# Side-chain swaps in an antibody Fv against an ArsR-type protein

The target, an HTH arsR-type domain-containing protein, has the sequence: MGVSDFMLENAGEASEFLKPLTHPLRLVILCRLLEGEANVGELEHVSGAPQAVVSKQLANLRAAGLVDFRRDGREIYYTLSHARTRRILLVLYEEFCEECR

The starting antibody Fv has the sequence: VH: QVQLVQSGAEVKKPGASVKVSCKASGYTSTNYYMNWVRQAPRQGLEWMGMIYFGNGDTRYAQKFKDRVTMTRDTSTSTVYMELSSLRSEDTAVYYCARAHVWGVISTIHYWGQGTLVTVSS VL: DIVMTQTPLSLSVTPGQPASISCRSSESFPPTSYIDKLYWYLHKPGQPPQLLIYLADNRRSGVPDRFSGSGSGTDFTLKISRVEAEDVGVYYCMQELNGISTFGGGTKVEIK

Heavy- and light-chain residues carry the prefixes H: and L:, and target residues have none. Numbering is sequential along each chain and follows no antibody scheme. All structures and binding effects here are computed, and none is measured.

The site spans two helical stretches of the target, Leu27 to Glu35 and Arg86 to Cys100, with nearby loop and strand residues. CDR-H3 lies across Cys31, Tyr93 and Phe96 and reaches Glu99, while CDR-L1 meets Leu34 to Glu37. Each candidate modifies the working design, the best found so far.

## 1. H:Thr107 and L:Pro30

The first candidate swaps H:threonine 107 to glutamine and L:proline 30 to asparagine. The threonine hydrogen-bonds to Tyr93, and the proline only grazes Glu35. Predicted affinity decreases, so the starting design stays. No reliable bound arrangement emerges, leaving no contacts to explain the loss.

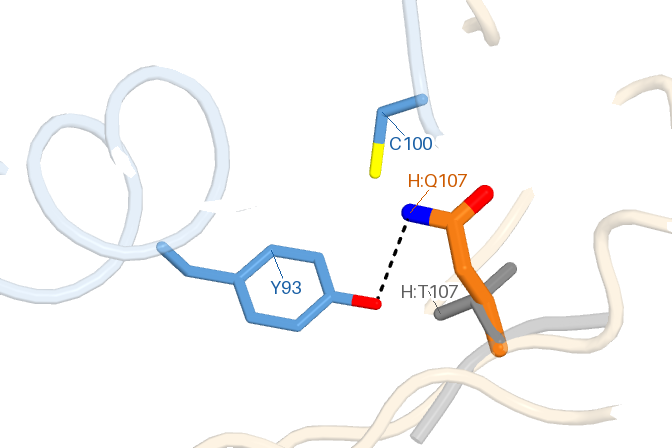
H:threonine 107 (gray) to glutamine (orange), with the target's Tyr93 and Cys100 in blue. Throughout, dashed lines are the polar contacts of just the one model drawn; only those that persist from model to model count as bonds in the text.

## 2. H:Ala99 and H:Ile105

Here the swaps are H:alanine 99 to isoleucine and H:isoleucine 105 to tyrosine. The alanine scarcely reaches Glu99, while H:Ile105 rests on Tyr93. The candidate comes out far behind in the prediction and cannot be placed with confidence. Both side chains grow, so crowding is a possible cause.

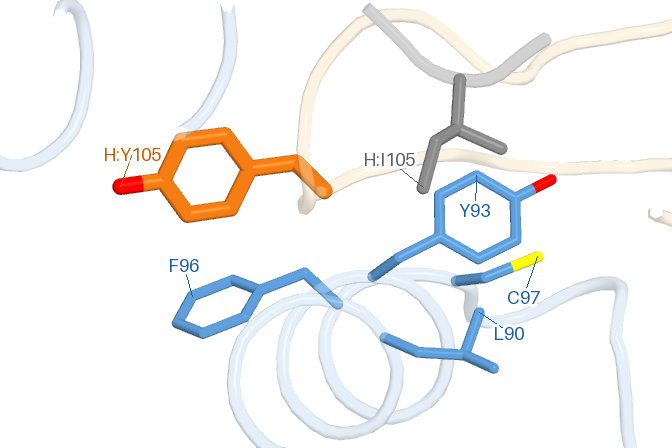
H:isoleucine 105 to tyrosine, overlaid on the earlier pose beside Leu90, Tyr93, Phe96 and Cys97.

## 3. H:His100 and H:Val104

This candidate takes H:histidine 100 to threonine and H:valine 104 to phenylalanine. The histidine hydrogen-bonds with Tyr93 and Glu99 and touches Cys97; the valine contacts Cys31, Leu34 and Glu35. Predicted affinity is essentially unchanged, and neither swap is kept. H:Thr100 bonds to Glu99 but leaves Tyr93, and H:Phe104 leaves Leu34. The swaps may each be tolerated, or may offset one another.

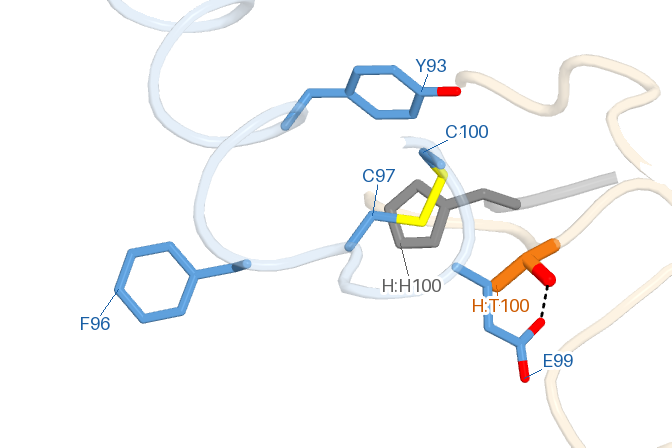
H:histidine 100 to threonine, with Tyr93, Cys97 and Glu99.

## 4. H:Arg98 and H:His100

Swapping H:arginine 98 to methionine and H:histidine 100 to tryptophan alters two partners of Glu99, the first through a salt bridge. The modelled interaction gets weaker. Methionine makes no lasting contact, while tryptophan touches Cys97, Glu99 and Cys100 without the histidine's hydrogen bonds. The lost charge pair plausibly contributes.

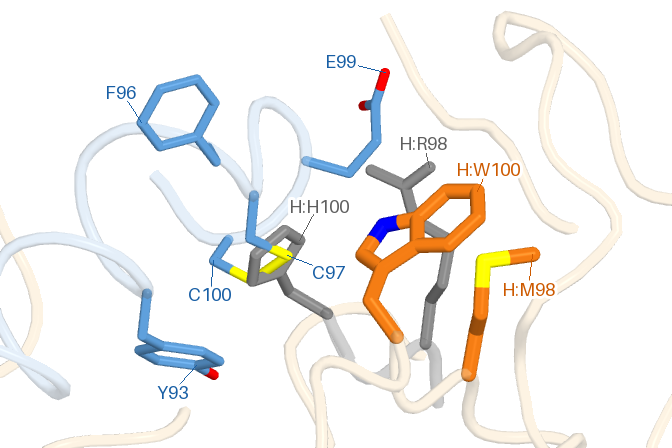
H:histidine 100 to tryptophan and H:arginine 98 to methionine, near Cys97, Glu99 and Cys100.

## 5. H:His100, H:Val104 and L:Tyr34

Three swaps come together: H:histidine 100 to valine, H:valine 104 to isoleucine and L:tyrosine 34 to leucine. The heavy-chain residues touch Tyr93 and Cys31 respectively, and the tyrosine hydrogen-bonds to the Leu80 backbone. The candidate scores below the working design. H:Val100 makes no hydrogen bonds to the target, H:Ile104 trades Leu34 for Arg32, and L:Leu34 loses the bond to Leu80. Their effects cannot be separated.

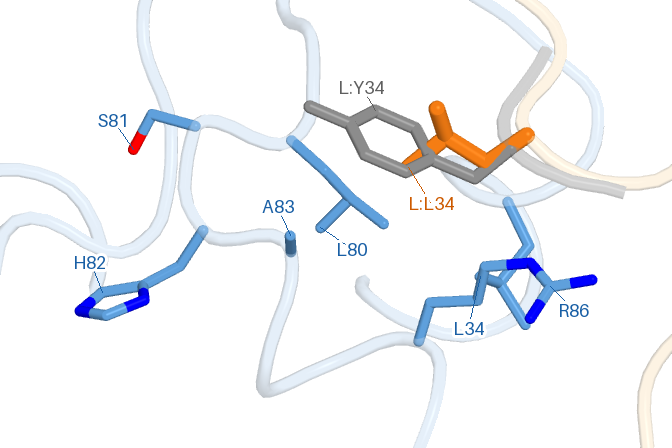
L:tyrosine 34 to leucine, among the target's Leu34, Leu80, Ala83 and Arg86.

## 6. H:Thr107, L:Ser33 and L:Tyr54

The swaps are H:threonine 107 to valine, L:serine 33 to leucine and L:tyrosine 54 to tryptophan. The old residues hydrogen-bond to Tyr93, the Leu34 backbone and Glu94, respectively. Predicted affinity decreases sharply. Removing three bonding hydroxyls at once may be responsible, but the modelled complex is too uncertain to show this.

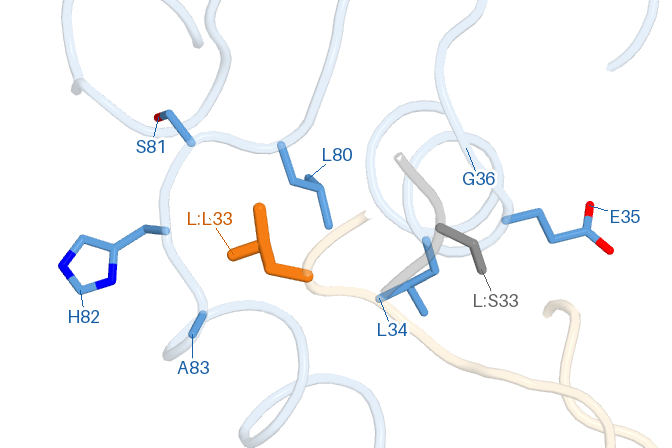
L:serine 33 to leucine, superimposed on the earlier pose near Leu34, Glu35 and Gly36.

## 7. H:Gly103 and L:Tyr34

This candidate pairs H:glycine 103 to phenylalanine with L:tyrosine 34 to leucine. The glycine just brushes Cys31, and the tyrosine lies against Leu34, Leu80, Ala83 and Arg86. The modelled interaction gets stronger, and both swaps enter the working design. H:Phe103 covers Leu27, Val28 and Cys31, while L:Leu34 preserves the bonds from its backbone to Leu34 and Arg86. Burying a hydrophobic patch under the new ring is the likelier source of the gain, although neither swap is tested alone.

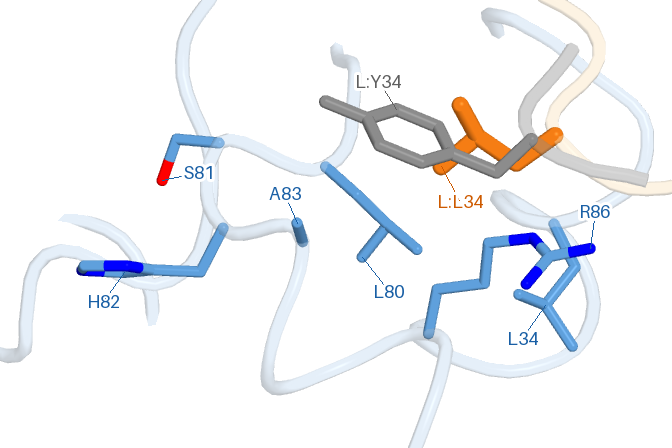
L:tyrosine 34 to leucine, facing the target's Leu34, Leu80 and Arg86.

## 8. H:Thr107 and L:Asn98

Next come H:threonine 107 to valine and L:asparagine 98 to glycine. The threonine bonds to Tyr93, whereas the asparagine has no persistent target partner. The candidate scores about level with the working design and is set aside. Valine still leans on Tyr93, suggesting that this hydrogen bond is dispensable.

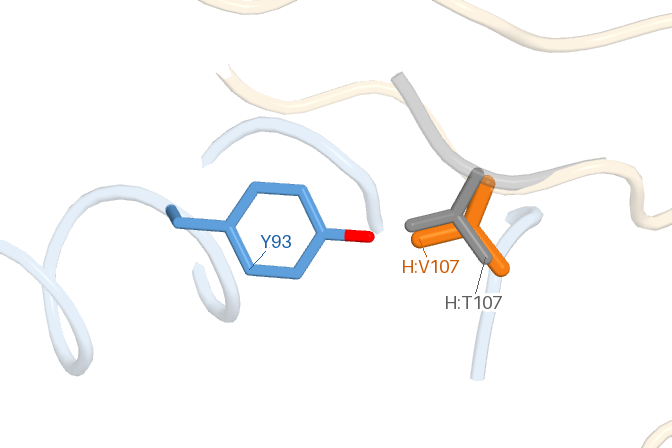
H:threonine 107 to valine, beside Tyr93.

## 9. H:His100, H:Thr107 and L:Asn98

This candidate combines H:histidine 100 to tyrosine, H:threonine 107 to arginine and L:asparagine 98 to glycine. The histidine now contacts Phe96, Cys97 and Glu99, the threonine bonds to Tyr93, and the asparagine remains unengaged. The combination comes out ahead in the prediction and becomes the working design. H:Tyr100 packs against Tyr93, Phe96 and Cys97, and H:Arg107 lies along Tyr93 and forms a salt bridge with Glu94. Either could explain the gain more readily than L:Gly98, which finds no partner.

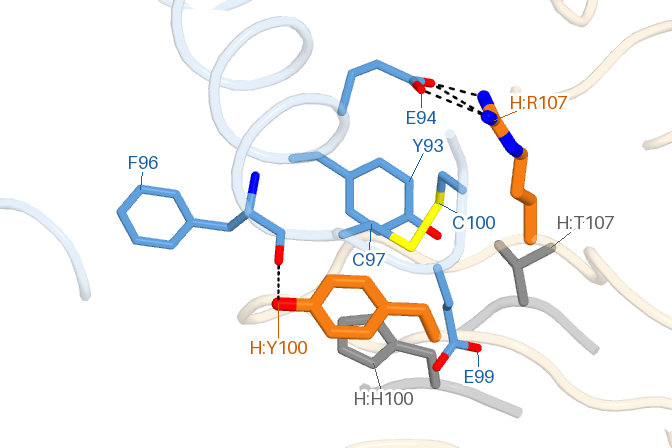
H:histidine 100 to tyrosine and H:threonine 107 to arginine, with Tyr93, Glu94 and Phe96.

## 10. H:Tyr100 and L:Thr32

The swaps are H:tyrosine 100 to valine and L:threonine 32 to serine. The tyrosine covers Tyr93, Phe96 and Cys97; the threonine touches Gly36 and Thr79 and bonds to the Glu37 backbone. Predicted affinity decreases. Valine loses both aromatic partners, and serine keeps the bond but misses Thr79. Both smaller side chains probably bury less surface.

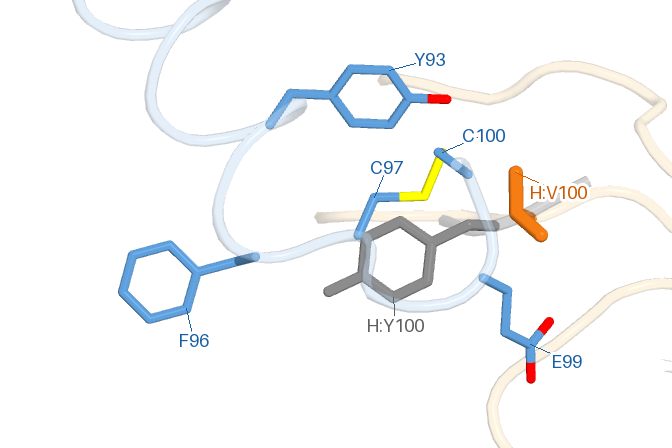
H:tyrosine 100 to valine, near Tyr93, Phe96 and Cys97.

## 11. H:Ser29 and L:Thr32

Here H:serine 29 to phenylalanine accompanies L:threonine 32 to proline. The serine hardly meets Glu99, while the threonine holds the Glu37 backbone. The modelled interaction gets much weaker. Phenylalanine reaches Glu98, but proline only skims Gly36 and Glu37. Proline cannot donate a hydrogen bond and restricts the backbone, which may loosen this part of CDR-L1.

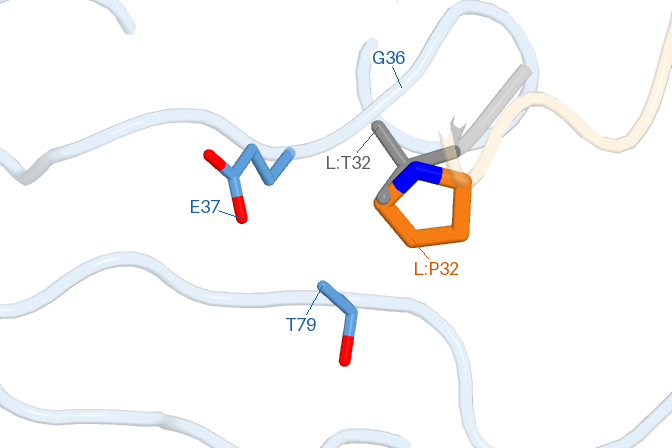
L:threonine 32 to proline, with Gly36, Glu37 and Thr79.

## 12. H:Trp102 and H:Val104

This candidate takes H:tryptophan 102 to methionine and H:valine 104 to arginine. The tryptophan nestles among Cys31, Leu89, Leu92, Tyr93 and Phe96, and the valine meets Cys31, Leu34 and Glu35. The candidate scores below the working design. Methionine retains only Tyr93 and Phe96, and H:Phe103 shifts off Leu27 and Val28. Arginine pairs with Glu35 but approaches Arg32, so repulsion and poorer hydrophobic filling may outweigh the new salt bridge.

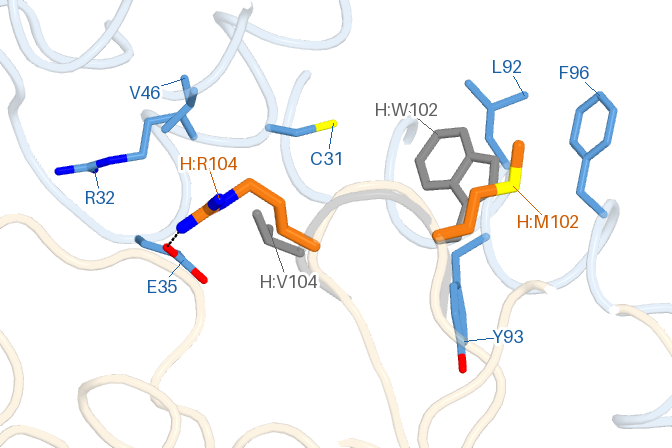
H:tryptophan 102 to methionine and H:valine 104 to arginine, with Arg32, Glu35, Tyr93 and Phe96.

## 13. H:Tyr100 and L:Asp36

The swaps are H:tyrosine 100 to histidine and L:aspartate 36 to leucine. The tyrosine touches Phe96 and bonds to its backbone; the aspartate has no stable target contact. The candidate comes out behind in the prediction. Histidine loses Phe96, leucine stays unengaged, and the salt bridge from L:Asp57 to Arg86 disappears. Either loss could matter.

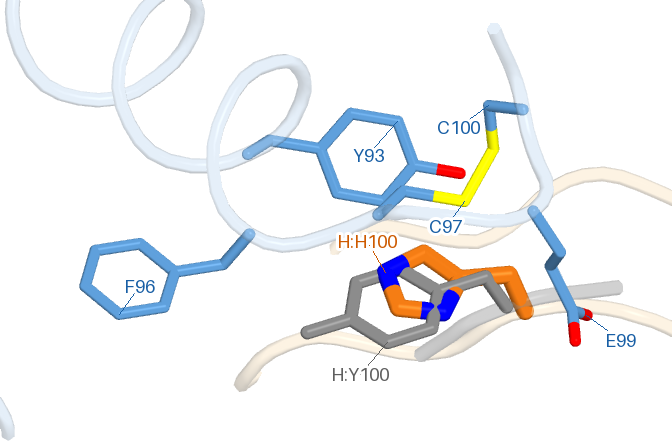
H:tyrosine 100 to histidine, beside Tyr93, Phe96 and Cys100.

## 14. H:Tyr110 and L:Ser33

This candidate joins H:tyrosine 110 to lysine with L:serine 33 to histidine. The tyrosine rests on Glu99 and bonds to its backbone, while the serine now only grazes Leu34 to Gly36. Predicted affinity decreases steeply. Lysine disengages, and although histidine bonds to the Glu35 backbone, neighbouring L:Thr32 loses its Glu37 bond and Thr79 contact. The new bond apparently cannot compensate.

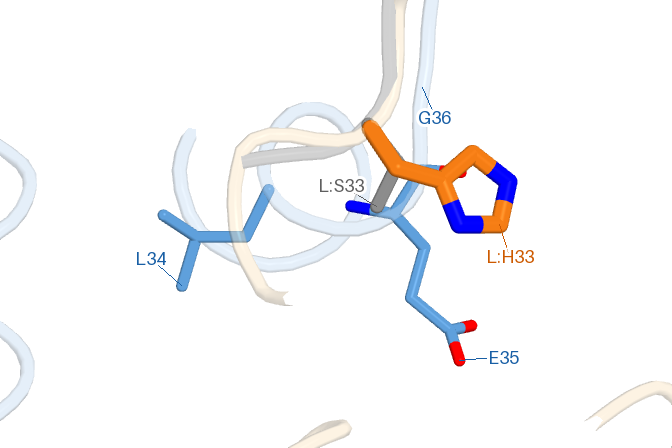
L:serine 33 to histidine, alongside Leu34, Glu35 and Gly36.

## 15. H:Arg107 and H:His109

Here the swaps are H:arginine 107 to valine and H:histidine 109 to glutamine. The arginine engages Tyr93 and Glu94, and the histidine touches Cys100. The candidate scores above the working design and replaces it. H:Gln109 keeps Cys100 and adds a hydrogen bond to Tyr93, which may help. However, the Glu94 salt bridge goes, valine scarcely reaches Tyr93 and H:Tyr100 leaves it, so the contacts explain the gain only partly.

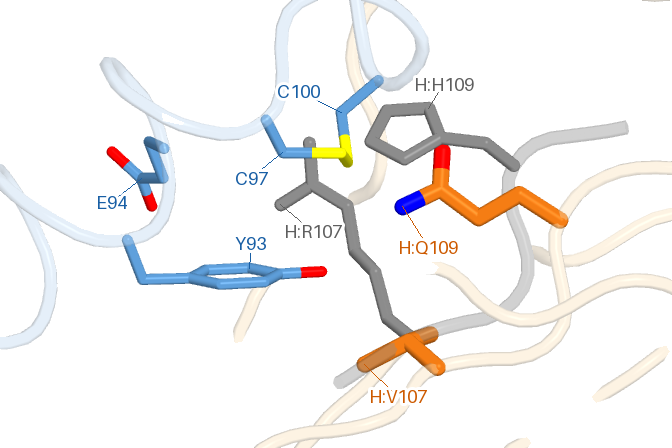
H:histidine 109 to glutamine and H:arginine 107 to valine, with Tyr93, Glu94 and Cys100.

## 16. H:Ile105 and L:Leu34

This candidate swaps H:isoleucine 105 to leucine and L:leucine 34 to phenylalanine. The former sits on Tyr93, the latter on the target's Leu34, Leu80 and Arg86. The modelled interaction gets far weaker. All these contacts survive and phenylalanine adds Ala83, so they do not account for the drop.

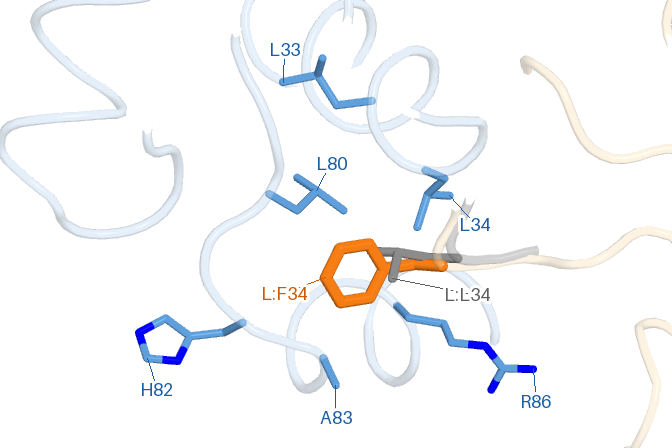
L:leucine 34 to phenylalanine, among the target's Leu34, Leu80, Ala83 and Arg86.

## 17. H:Val104 and L:Thr32

The swaps are H:valine 104 to phenylalanine and L:threonine 32 to asparagine. The valine touches Cys31 and Glu35, and the threonine Gly36, Glu37 and Thr79. The candidate scores far below the working design. Phenylalanine adds Arg32 and Val46, while asparagine loses Glu37 and its backbone bond. Since H:Phe104 also appears in the neutral candidate 3, suspicion falls mainly on the asparagine.

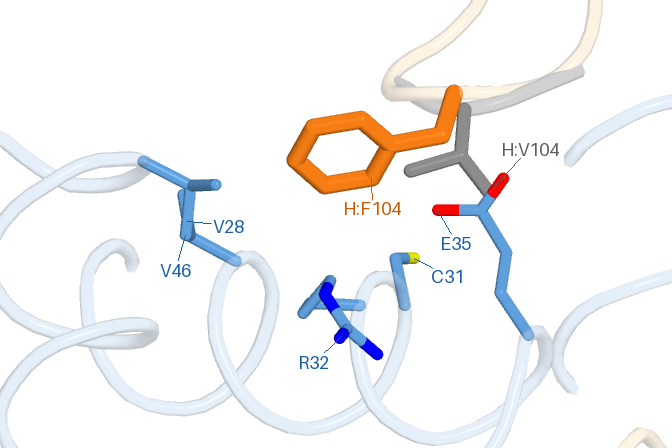
H:valine 104 to phenylalanine, near Cys31, Arg32, Glu35 and Val46.

## 18. H:Tyr100, H:Phe103 and H:Val107

Three starting residues return through H:tyrosine 100 to histidine, H:phenylalanine 103 to glycine and H:valine 107 to threonine. The tyrosine contacts Phe96, Cys97 and Glu99, the phenylalanine covers Leu27, Val28 and Cys31, and the valine brushes Tyr93. Predicted affinity decreases greatly. Histidine and threonine regain hydrogen bonds to Tyr93, but glycine uncovers the hydrophobic patch, which appears to be worth more.

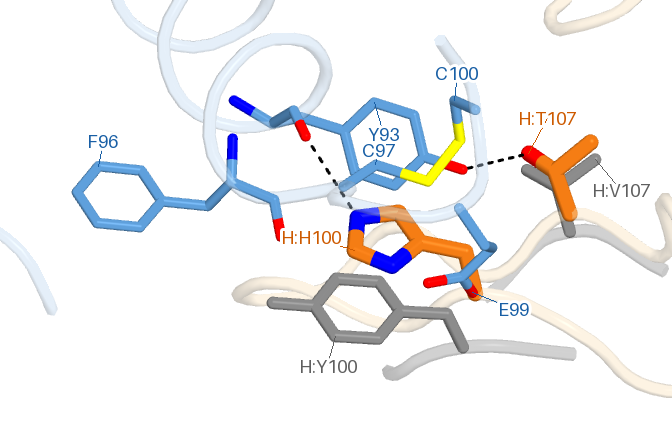
H:tyrosine 100 to histidine and H:valine 107 to threonine, with Tyr93, Phe96 and Glu99.

## The resulting design and the target's preferences

Candidate 15 is the best overall, coming out far ahead of the start in the prediction, with a confidently modelled interface. It carries H:Tyr100, H:Phe103, H:Val107, H:Gln109, L:Leu34 and L:Gly98.

Its sequence is: VH: QVQLVQSGAEVKKPGASVKVSCKASGYTSTNYYMNWVRQAPRQGLEWMGMIYFGNGDTRYAQKFKDRVTMTRDTSTSTVYMELSSLRSEDTAVYYCARAYVWFVISVIQYWGQGTLVTVSS VL: DIVMTQTPLSLSVTPGQPASISCRSSESFPPTSLIDKLYWYLHKPGQPPQLLIYLADNRRSGVPDRFSGSGSGTDFTLKISRVEAEDVGVYYCMQELGGISTFGGGTKVEIK

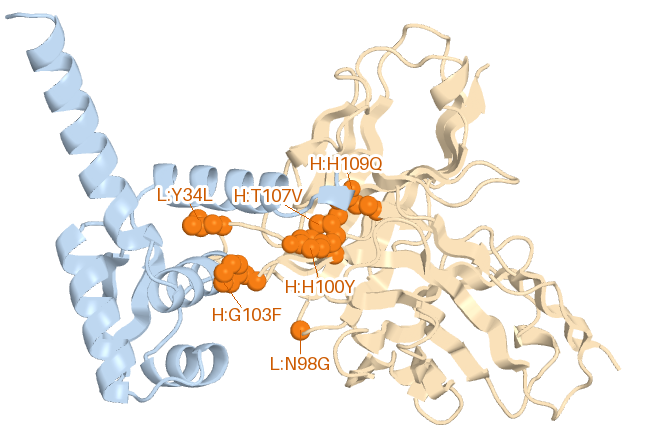
The final complex, with the target pale blue, the binder pale orange and side chains that differ from the start as orange spheres.

Because swaps always come in groups, preferences at single positions are inferences. The predictions favor an aromatic core in CDR-H3: H:Trp102 between the helices, H:Phe103 over Leu27 and Val28, and H:Tyr100 against Phe96 and Cys97, supported by the branched aliphatic H:Val104 and H:Ile105. Around it they favor polar partners, with H:Arg98 and H:Tyr110 at Glu99, H:Gln109 at Tyr93 and L:Thr32 at the Glu37 backbone. L:Leu34 supplies backbone hydrogen bonds and a moderately sized hydrophobic side chain, while H:107 accommodates threonine, valine or arginine.

The predictions disfavor candidates that shrink the aromatic core, replace L:Thr32 or H:Ile105, remove H:Arg98 or H:Tyr110, or bring positive charge beside Arg32. Against this target, they favor keeping hydrophobic surface covered over trading it for another hydrogen bond or salt bridge.